# Fitting a nanobody to a WGR domain-containing protein

A surface that mixes oily and charged groups poses a double problem for a binder. Covering hydrophobic side chains is favorable, but covering their polar neighbors strips away water whose hydrogen bonds must then be replaced. The target here, a WGR domain-containing protein from Fodinibius sediminis (possibly just one domain of it), presented such a mixture.

Target sequence: MSDIHLRLREYYVKGSYRGFYKVKEQRFRMAGITFVTFANGEKEIFATGPFREGALEAAFKQIDNYYAKQQYRSQAV

Starting nanobody (VHH) sequence: QVQLVESGGGLVQPGGSLRLSCAASGFTFRKYLMSWVRQAPGEGFEWVSSITPSGLTQDGDSAKGRFTTSRDDAKNTLYLQMSNLQPEDTGVYYCATLLTDDYGNEYESWGQGTQVTVSS

In silico complex, binder last:
């Protein structure tokens, strides 16, 4: 429940999420769709969703999965 | 000249399948995120899915588990495989993207749409 609020709060306070910065935002105004691109210098994350906050939430979830996947690969050495 | 042309729509029975295509020209297709959007009569647009240049997909709630979005950059074509179609999936399906003009201004590019009708 509070997960989305914590992610948004980090982003709005720091201007970044887990080391990723928003490098692009595009809006399809007639459809109410936004997509965003985040980057951390090694990886770009593309996400889309309804309005800005929906797209941000999708991006944050992808960033979380990116780090979870890396942790899994490190453990499997 | 930018052009997006949807095809593959039609009349199907509930539970049926359709594959939509969107032929793109006039821009470097492989560089752009592509989206499917639909509209039922008398309603607003509903986002269906998007696919990134690298092939990563994002699905709206109505598409999860039933629709698969893909792209073939060699053919400049976006696809939507729809399965287990229901009457509430009836509508016009558009492919769309956001492009940039020579001055850096973004603009929406939409196809004319293809009609999908799910009815017995």
């Amino acid at each position: 429940m509070s997960d989305i609020h914590l992610r948004l709060r980090e982003y709005y306070v720091k201007g970044s999420y887990r080391g990723f910065y928003k490098v692009k935002e595009q809006r399809f105004r007639m459809a109410g769709i936004t997509f965003v691109t985040f980057a951390n210098g090694e990886k770009e994350i593309f996400a889309t969703g309804p309005f800005r906050e929906g797209a941000l939430e999708a991006a944050f979830k992808q960033i979380d999965n990116y780090y979870a996947k890396q942790q899994y690969r490190s453990q499997a050495v | 000249q930018v052009q997006l042309v949807e095809s593959g729509g039609g009349l199907v029975q509930p539970g049926g399948s359709l594959r939509l295509s969107c032929a793109a020209s006039g821009f470097t297709f492989r560089k752009y995120l592509m989206s499917w959007v639909r509209q039922a009569p008398g309603e607003g647009f509903e986002w269906v899915s998007s696919i990134t240049p690298s092939g990563l997909t994002q699905d709206g709630d109505s598409a999860k588990g039933r629709f698969t979005t893909s792209r073939d950059d060699a053919k400049n074509t976006l696809y939507l495989q729809m399965s287990n179609l229901q009457p509430e999936d009836t509508g016009v399906y558009y492919c769309a993207t956001l492009l940039t003009d020579d001055y850096g201004n973004e603009y929406e590019s939409w196809g004319q749409g293809t009609q999908v009708t799910v009815s017995s």

A script chose the swaps and made each mutant from the current lead, the best design up to that point. All structures, and all verdicts on whether binding rose, fell or held steady, were computed rather than measured. Residues are numbered sequentially along each chain, not by an antibody scheme, and every swap is in the nanobody, whose three binding loops are CDR1, CDR2 and CDR3.

## 1. Glu108→Trp

Glu108→Trp, in CDR3, scored below the starting design. It traded a negative charge for a large aromatic ring, but neither nanobody could be placed reliably on the target, so contacts could not explain the drop.

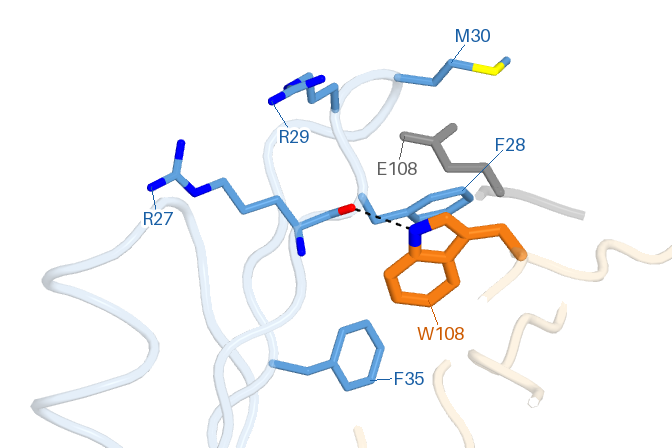
Glu108→Trp, with the old side chain in gray, the new one in orange, and target Arg27, Phe28, Arg29, Met30 and Phe35 in blue. These views use one predicted model apiece and draw its polar contacts as dashes; the discussion ignores those that don't recur across predictions.

## 2. Ser35→Arg

The CDR1 swap Ser35→Arg underperformed the starting design in silico. A small hydroxyl side chain became long and positively charged, and the binding geometry remained uncertain.

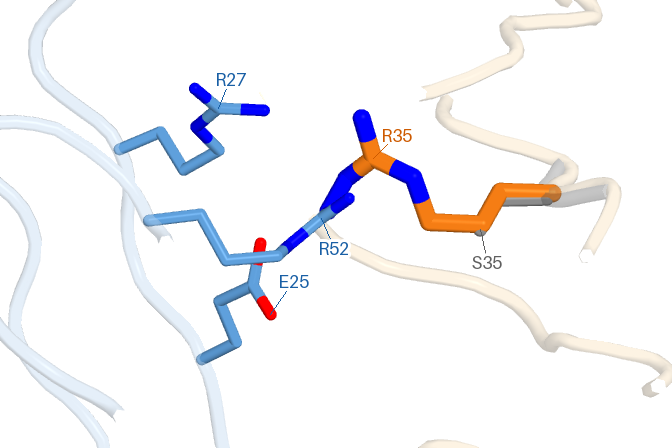
Ser35→Arg near target Glu25, Arg27 and Arg52, with the old binder laid onto the new pose.

## 3. Ser35→Asp and Ser50→Gly

Together, Ser35→Asp and Ser50→Gly were predicted to destabilize the complex. CDR1 gained an acid and CDR2 lost a side chain. With the swaps combined and no dependable model of the interface, neither could be singled out.

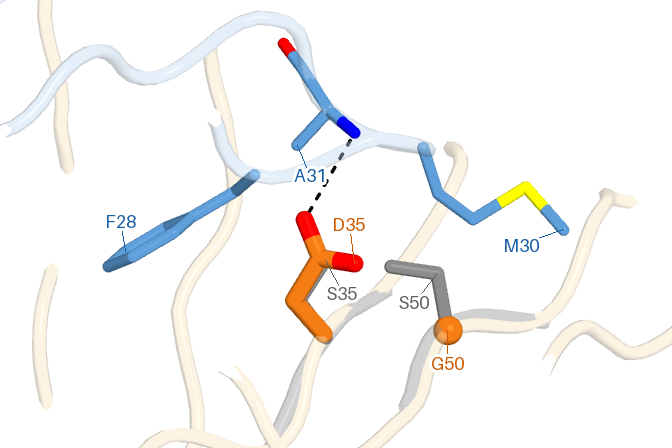
Ser35→Asp and Ser50→Gly with target Phe28, Met30 and Ala31, the old binder superimposed on the new pose.

## 4. Glu106→Met

Glu106→Met scored about level with the starting design. Replacing this CDR3 acid with a flexible hydrophobic side chain did not settle how the nanobody docked, and the swap was not kept.

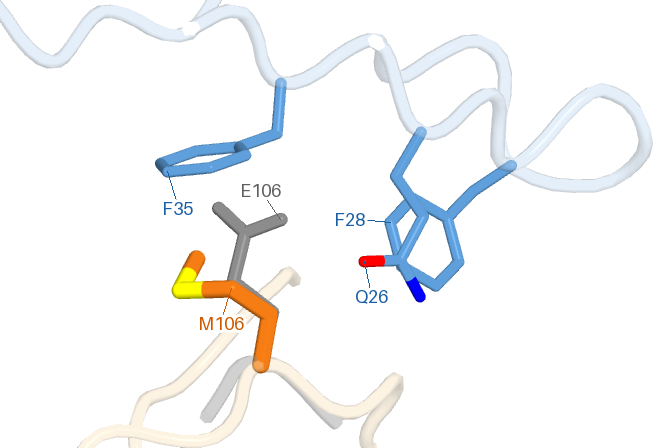
Glu106→Met with target Gln26, Phe28 and Phe35, the old binder overlaid on the new pose.

## 5. Thr97→Val

With Thr97→Val in CDR3, predicted stability was essentially unchanged. Valine keeps threonine's branched shape but has a methyl in place of the hydroxyl. No trustworthy placement emerged with either residue.

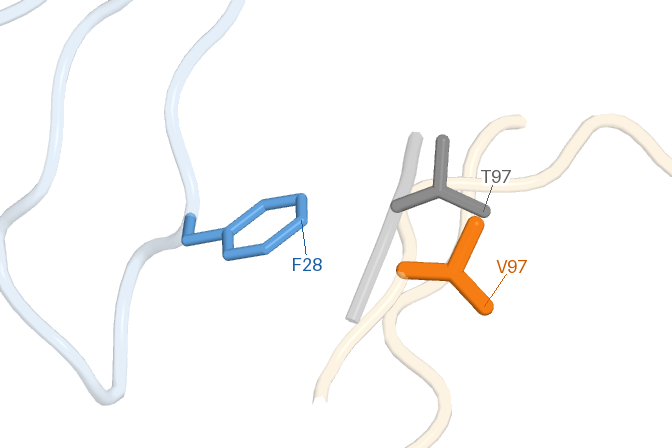
Thr97→Val with target Phe28.

## 6. Leu56→Trp and Leu98→Ile

The mutant carrying Leu56→Trp in CDR2 and Leu98→Ile in CDR3 performed much like the starting design in silico. Its orientation was still unresolved, and the swaps might each have been neutral or might have offset one another. The starting design remained the current lead.

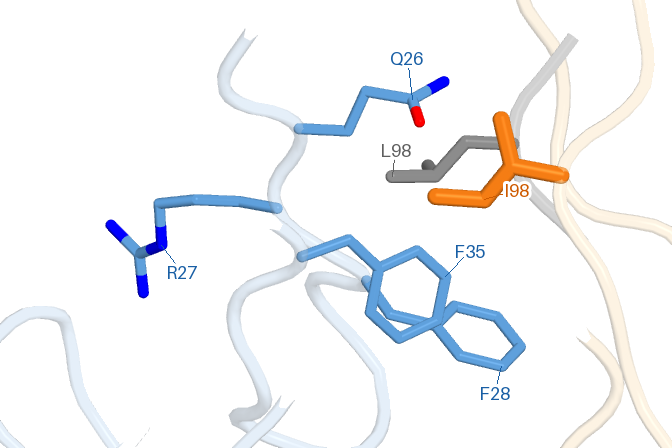
Leu98→Ile with target Gln26, Arg27, Phe28 and Phe35.

## 7. Leu33→Thr and Gln58→Ala

Leu33→Thr in CDR1, combined with Gln58→Ala in CDR2, far outperformed the starting design in silico. For the first time the nanobody took up a credible position, with its Thr33 against target Phe35 and its Ala58 against target Phe46.

Both swaps shortened a side chain, which may have let the nanobody sit closer to these aromatic rings. Alanine also offers a ring a methyl group with no amide to dehydrate. Neither swap was tested alone, so the gain belonged to the pair, and both were carried into the new current lead.

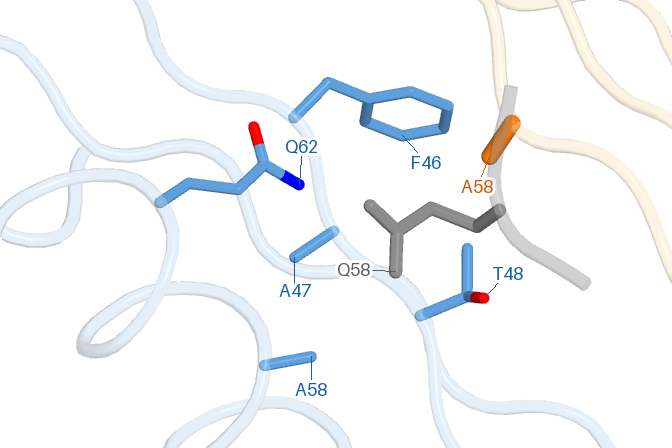
Nanobody Gln58→Ala with the target's Phe46, Ala47, Thr48, Ala58 and Gln62.

## 8. Thr57→Gly

Thr57→Gly scored on a par with the current lead and was not adopted. This CDR2 position only grazed target Phe46, before and after, so there was probably little to lose. Nanobody Thr33 also slipped out of contact with target Phe35, at no evident cost.

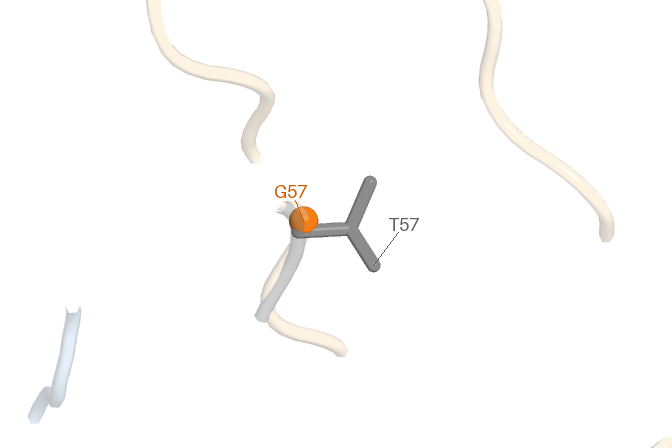
Thr57→Gly, with no target residue close enough to be drawn.

## 9. Lys31→Ser

Lys31→Ser left the predicted stability about where it was, and the current lead stood. Neither residue made a lasting contact with the target from this CDR1 position. Packing between nanobody Thr33 and target Phe35 disappeared again, suggesting that this contact was dispensable.

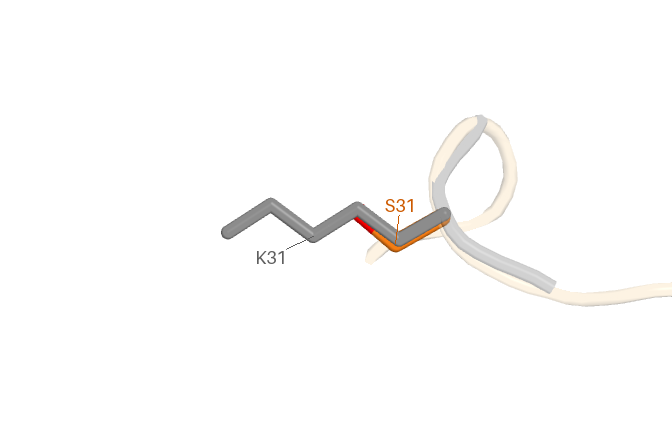
Lys31→Ser, with no target residue within drawing distance.

## 10. Leu98→Ala

Leu98→Ala was predicted to destabilize the complex severely. In the current lead, this CDR3 leucine rested against target Gln26 and Phe28, whereas alanine reached only Gln26.

The losses spread further. Nanobody Glu106 lost its hydrogen bond to target Gln26, nanobody Glu108 lost its bond to the backbone of target Met30, and nanobody Thr33 parted from target Phe35. A bulky side chain at 98 may therefore both cover the Phe28 ring and help keep nearby polar groups aligned.

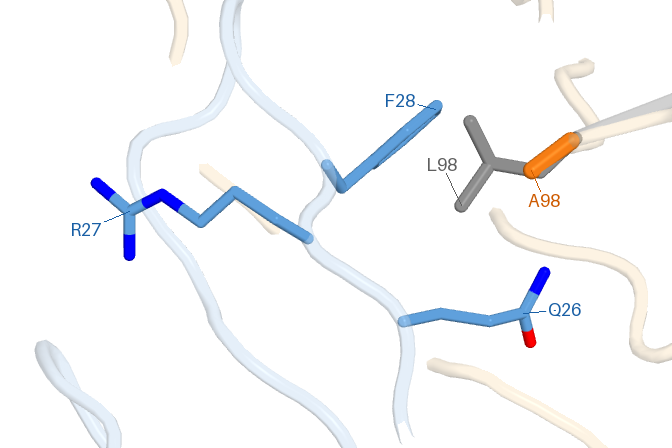
Leu98→Ala with target Gln26, Arg27 and Phe28.

## 11. Glu108→Leu

Glu108→Leu scored far below the current lead. The glutamate had lain against target Phe28 and Met30 while hydrogen-bonding to the backbone of target Arg29 and Met30. With leucine, the nanobody could no longer be placed reliably.

Those backbone groups lay at the start of a short helical stretch, where exposed NH groups often favor a carboxylate partner. Leucine's side chain cannot accept hydrogen bonds, a plausible reason it fared poorly even beside hydrophobic residues.

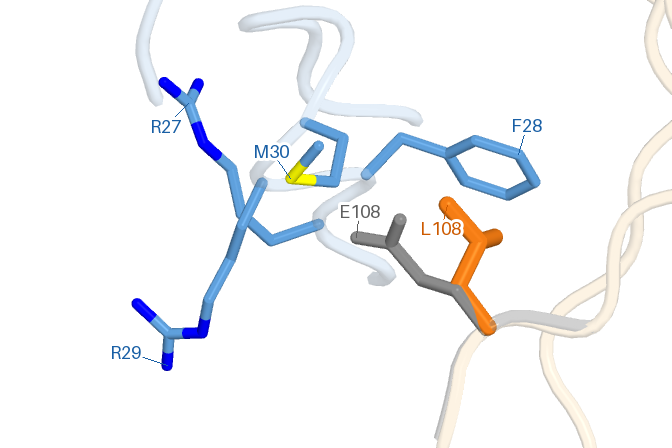
Glu108→Leu with target Arg27, Phe28, Arg29 and Met30, the mutant laid onto the earlier design's pose.

## 12. Ser50→Asp and Leu98→Thr

The pairing of Ser50→Asp with Leu98→Thr underperformed in silico by a wide margin. Nanobody Ser50 had touched target Phe35 and Phe46, and nanobody Leu98 had covered target Gln26 and Phe28, but the mutant had no well-defined binding mode. Burying a charge among aromatic rings could be costly, as could a smaller, more polar residue at 98. Their effects could not be separated.

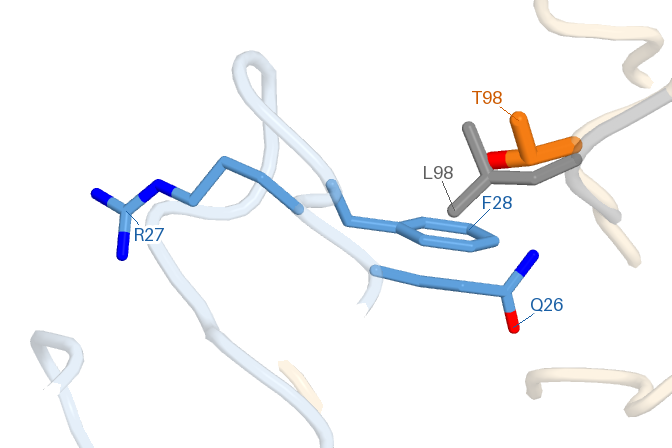
Leu98→Thr with target Gln26, Arg27 and Phe28, the mutant superimposed on the earlier design's pose.

## 13. Glu108→Asp

Glu108→Asp was predicted to destabilize the complex. Aspartate still touched target Phe28, but it lost the packing against target Met30 and the hydrogen bonds to the Arg29 and Met30 backbone. Nanobody Thr33 also left target Phe35.

Aspartate carries glutamate's charge on a chain shorter by one methylene. Charge alone thus seemed insufficient: the carboxylate apparently had to reach the backbone.

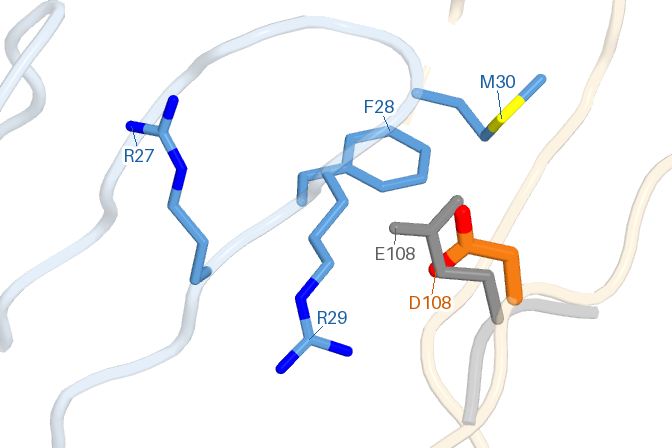
Glu108→Asp with target Arg27, Phe28, Arg29 and Met30.

## 14. Leu98→Gly

The Leu98→Gly mutant scored below the current lead. Glycine merely brushed target Gln26 and missed Phe28. As with alanine, nanobody Glu106 and Glu108 lost their respective hydrogen bonds to target Gln26 and the Met30 backbone, and nanobody Thr33 lost target Phe35.

This again suggested a need for bulk at 98. Yet glycine cost less than the larger alanine, a difference the contacts did not explain.

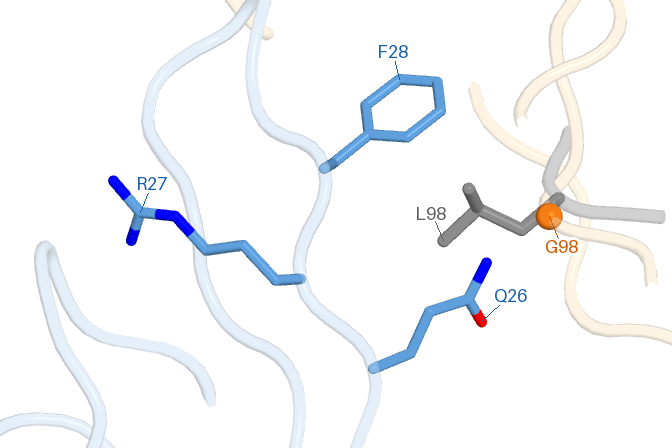
Leu98→Gly with target Gln26, Arg27 and Phe28.

## 15. Ala96→Tyr and Glu108→Thr

Ala96→Tyr with Glu108→Thr, both in CDR3, greatly underperformed in silico. Both original residues had sat against target Phe28, and without them the docking became uncertain. Tyrosine may have crowded the ring, and threonine was probably too short to reproduce glutamate's backbone hydrogen bonds. Either swap, or both, could have been responsible.

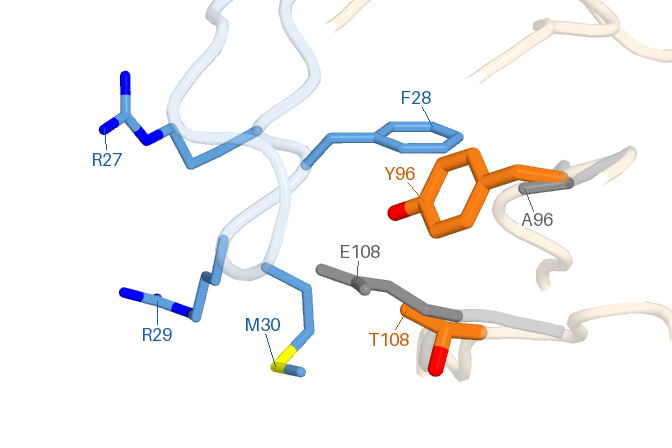
Ala96→Tyr and Glu108→Thr with target Arg27, Phe28, Arg29 and Met30, the mutant overlaid on the earlier design's pose.

## 16. Leu98→Ile

On its own, Leu98→Ile was predicted to stabilize the complex, and this mutant became the current lead. Isoleucine met the same target residues as leucine, Gln26 and Phe28, so no new partner accounted for the gain. It has the same hydrophobic bulk but branches nearer the backbone, which may have given a closer fit.

The same swap had brought no net benefit in mutant 6. There, however, it came with Leu56→Trp, in a nanobody with no settled orientation. A result in one setting need not carry over to another.

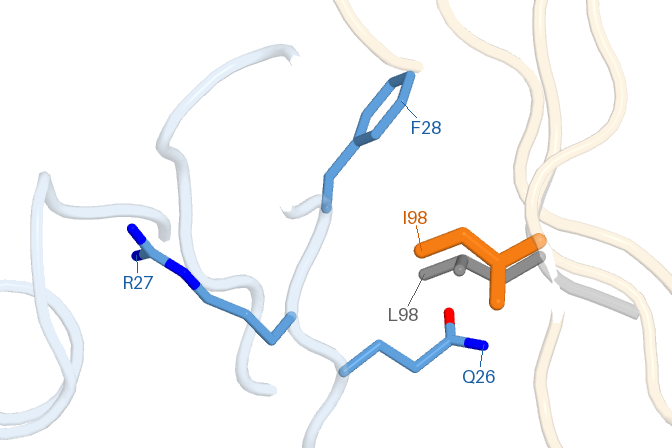
Leu98→Ile with target Gln26, Arg27 and Phe28.

## 17. Leu56→Gln and Leu99→Ile

Leu56→Gln in CDR2 plus Leu99→Ile in CDR3 scored below the current lead. Nanobody Leu56 had lain across target Glu44, Ile45 and Phe46. Glutamine kept only the Phe46 packing, while adding hydrogen bonds to the side chain and backbone of Glu44. Position 99 had no persistent target contact in either form.

New hydrogen bonds must compete with water, and these may not have repaid the lost packing. An indirect effect of Ile99 on its loop could not be excluded.

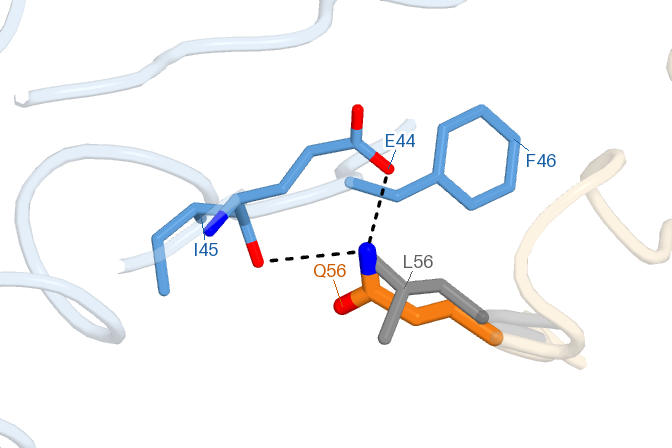
Leu56→Gln with target Glu44, Ile45 and Phe46.

## The final design and what the target favors

The best design was mutant 16, carrying Leu33→Thr, Gln58→Ala and Leu98→Ile. It far outperformed the starting nanobody in silico, although its interface was predicted with only moderate confidence.

Final sequence: QVQLVESGGGLVQPGGSLRLSCAASGFTFRKYTMSWVRQAPGEGFEWVSSITPSGLTADGDSAKGRFTTSRDDAKNTLYLQMSNLQPEDTGVYYCATILTDDYGNEYESWGQGTQVTVSS

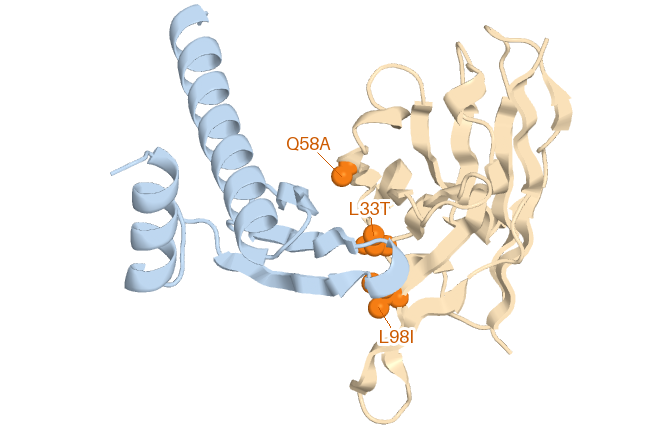
The whole final complex, with the target in pale blue, the binder in pale orange and the side chains that differ from the start as orange spheres.

The predictions favored a close hydrophobic enclosure for target Phe28, built from nanobody Ser35, Ala96, Ile98 and Glu108 along with framework Val37 and Trp110. Framework Phe45 and Trp110 covered target Met30, and framework Trp47 met target Ile33 and Thr48. Position 98 did best with a bulky, branched hydrocarbon, isoleucine ahead of leucine. Position 108 favored glutamate, apparently for its reach to the backbone of target Arg29 and Met30. Nanobody Glu106 and Ser54 added hydrogen bonds to target Gln26 and Glu44, respectively.

Against target Phe35 and Phe46, the favored arrangement used small nanobody residues (Thr33, Ser50, Thr52 and Ala58), with hydrophobic Leu56 alongside. The predictions argued against shrinking position 98 and against shortening Glu108 or making it hydrophobic. More tentatively, since these were tested only in pairs, they disfavored an acid at 50, a large ring at 96 and a polar replacement for Leu56.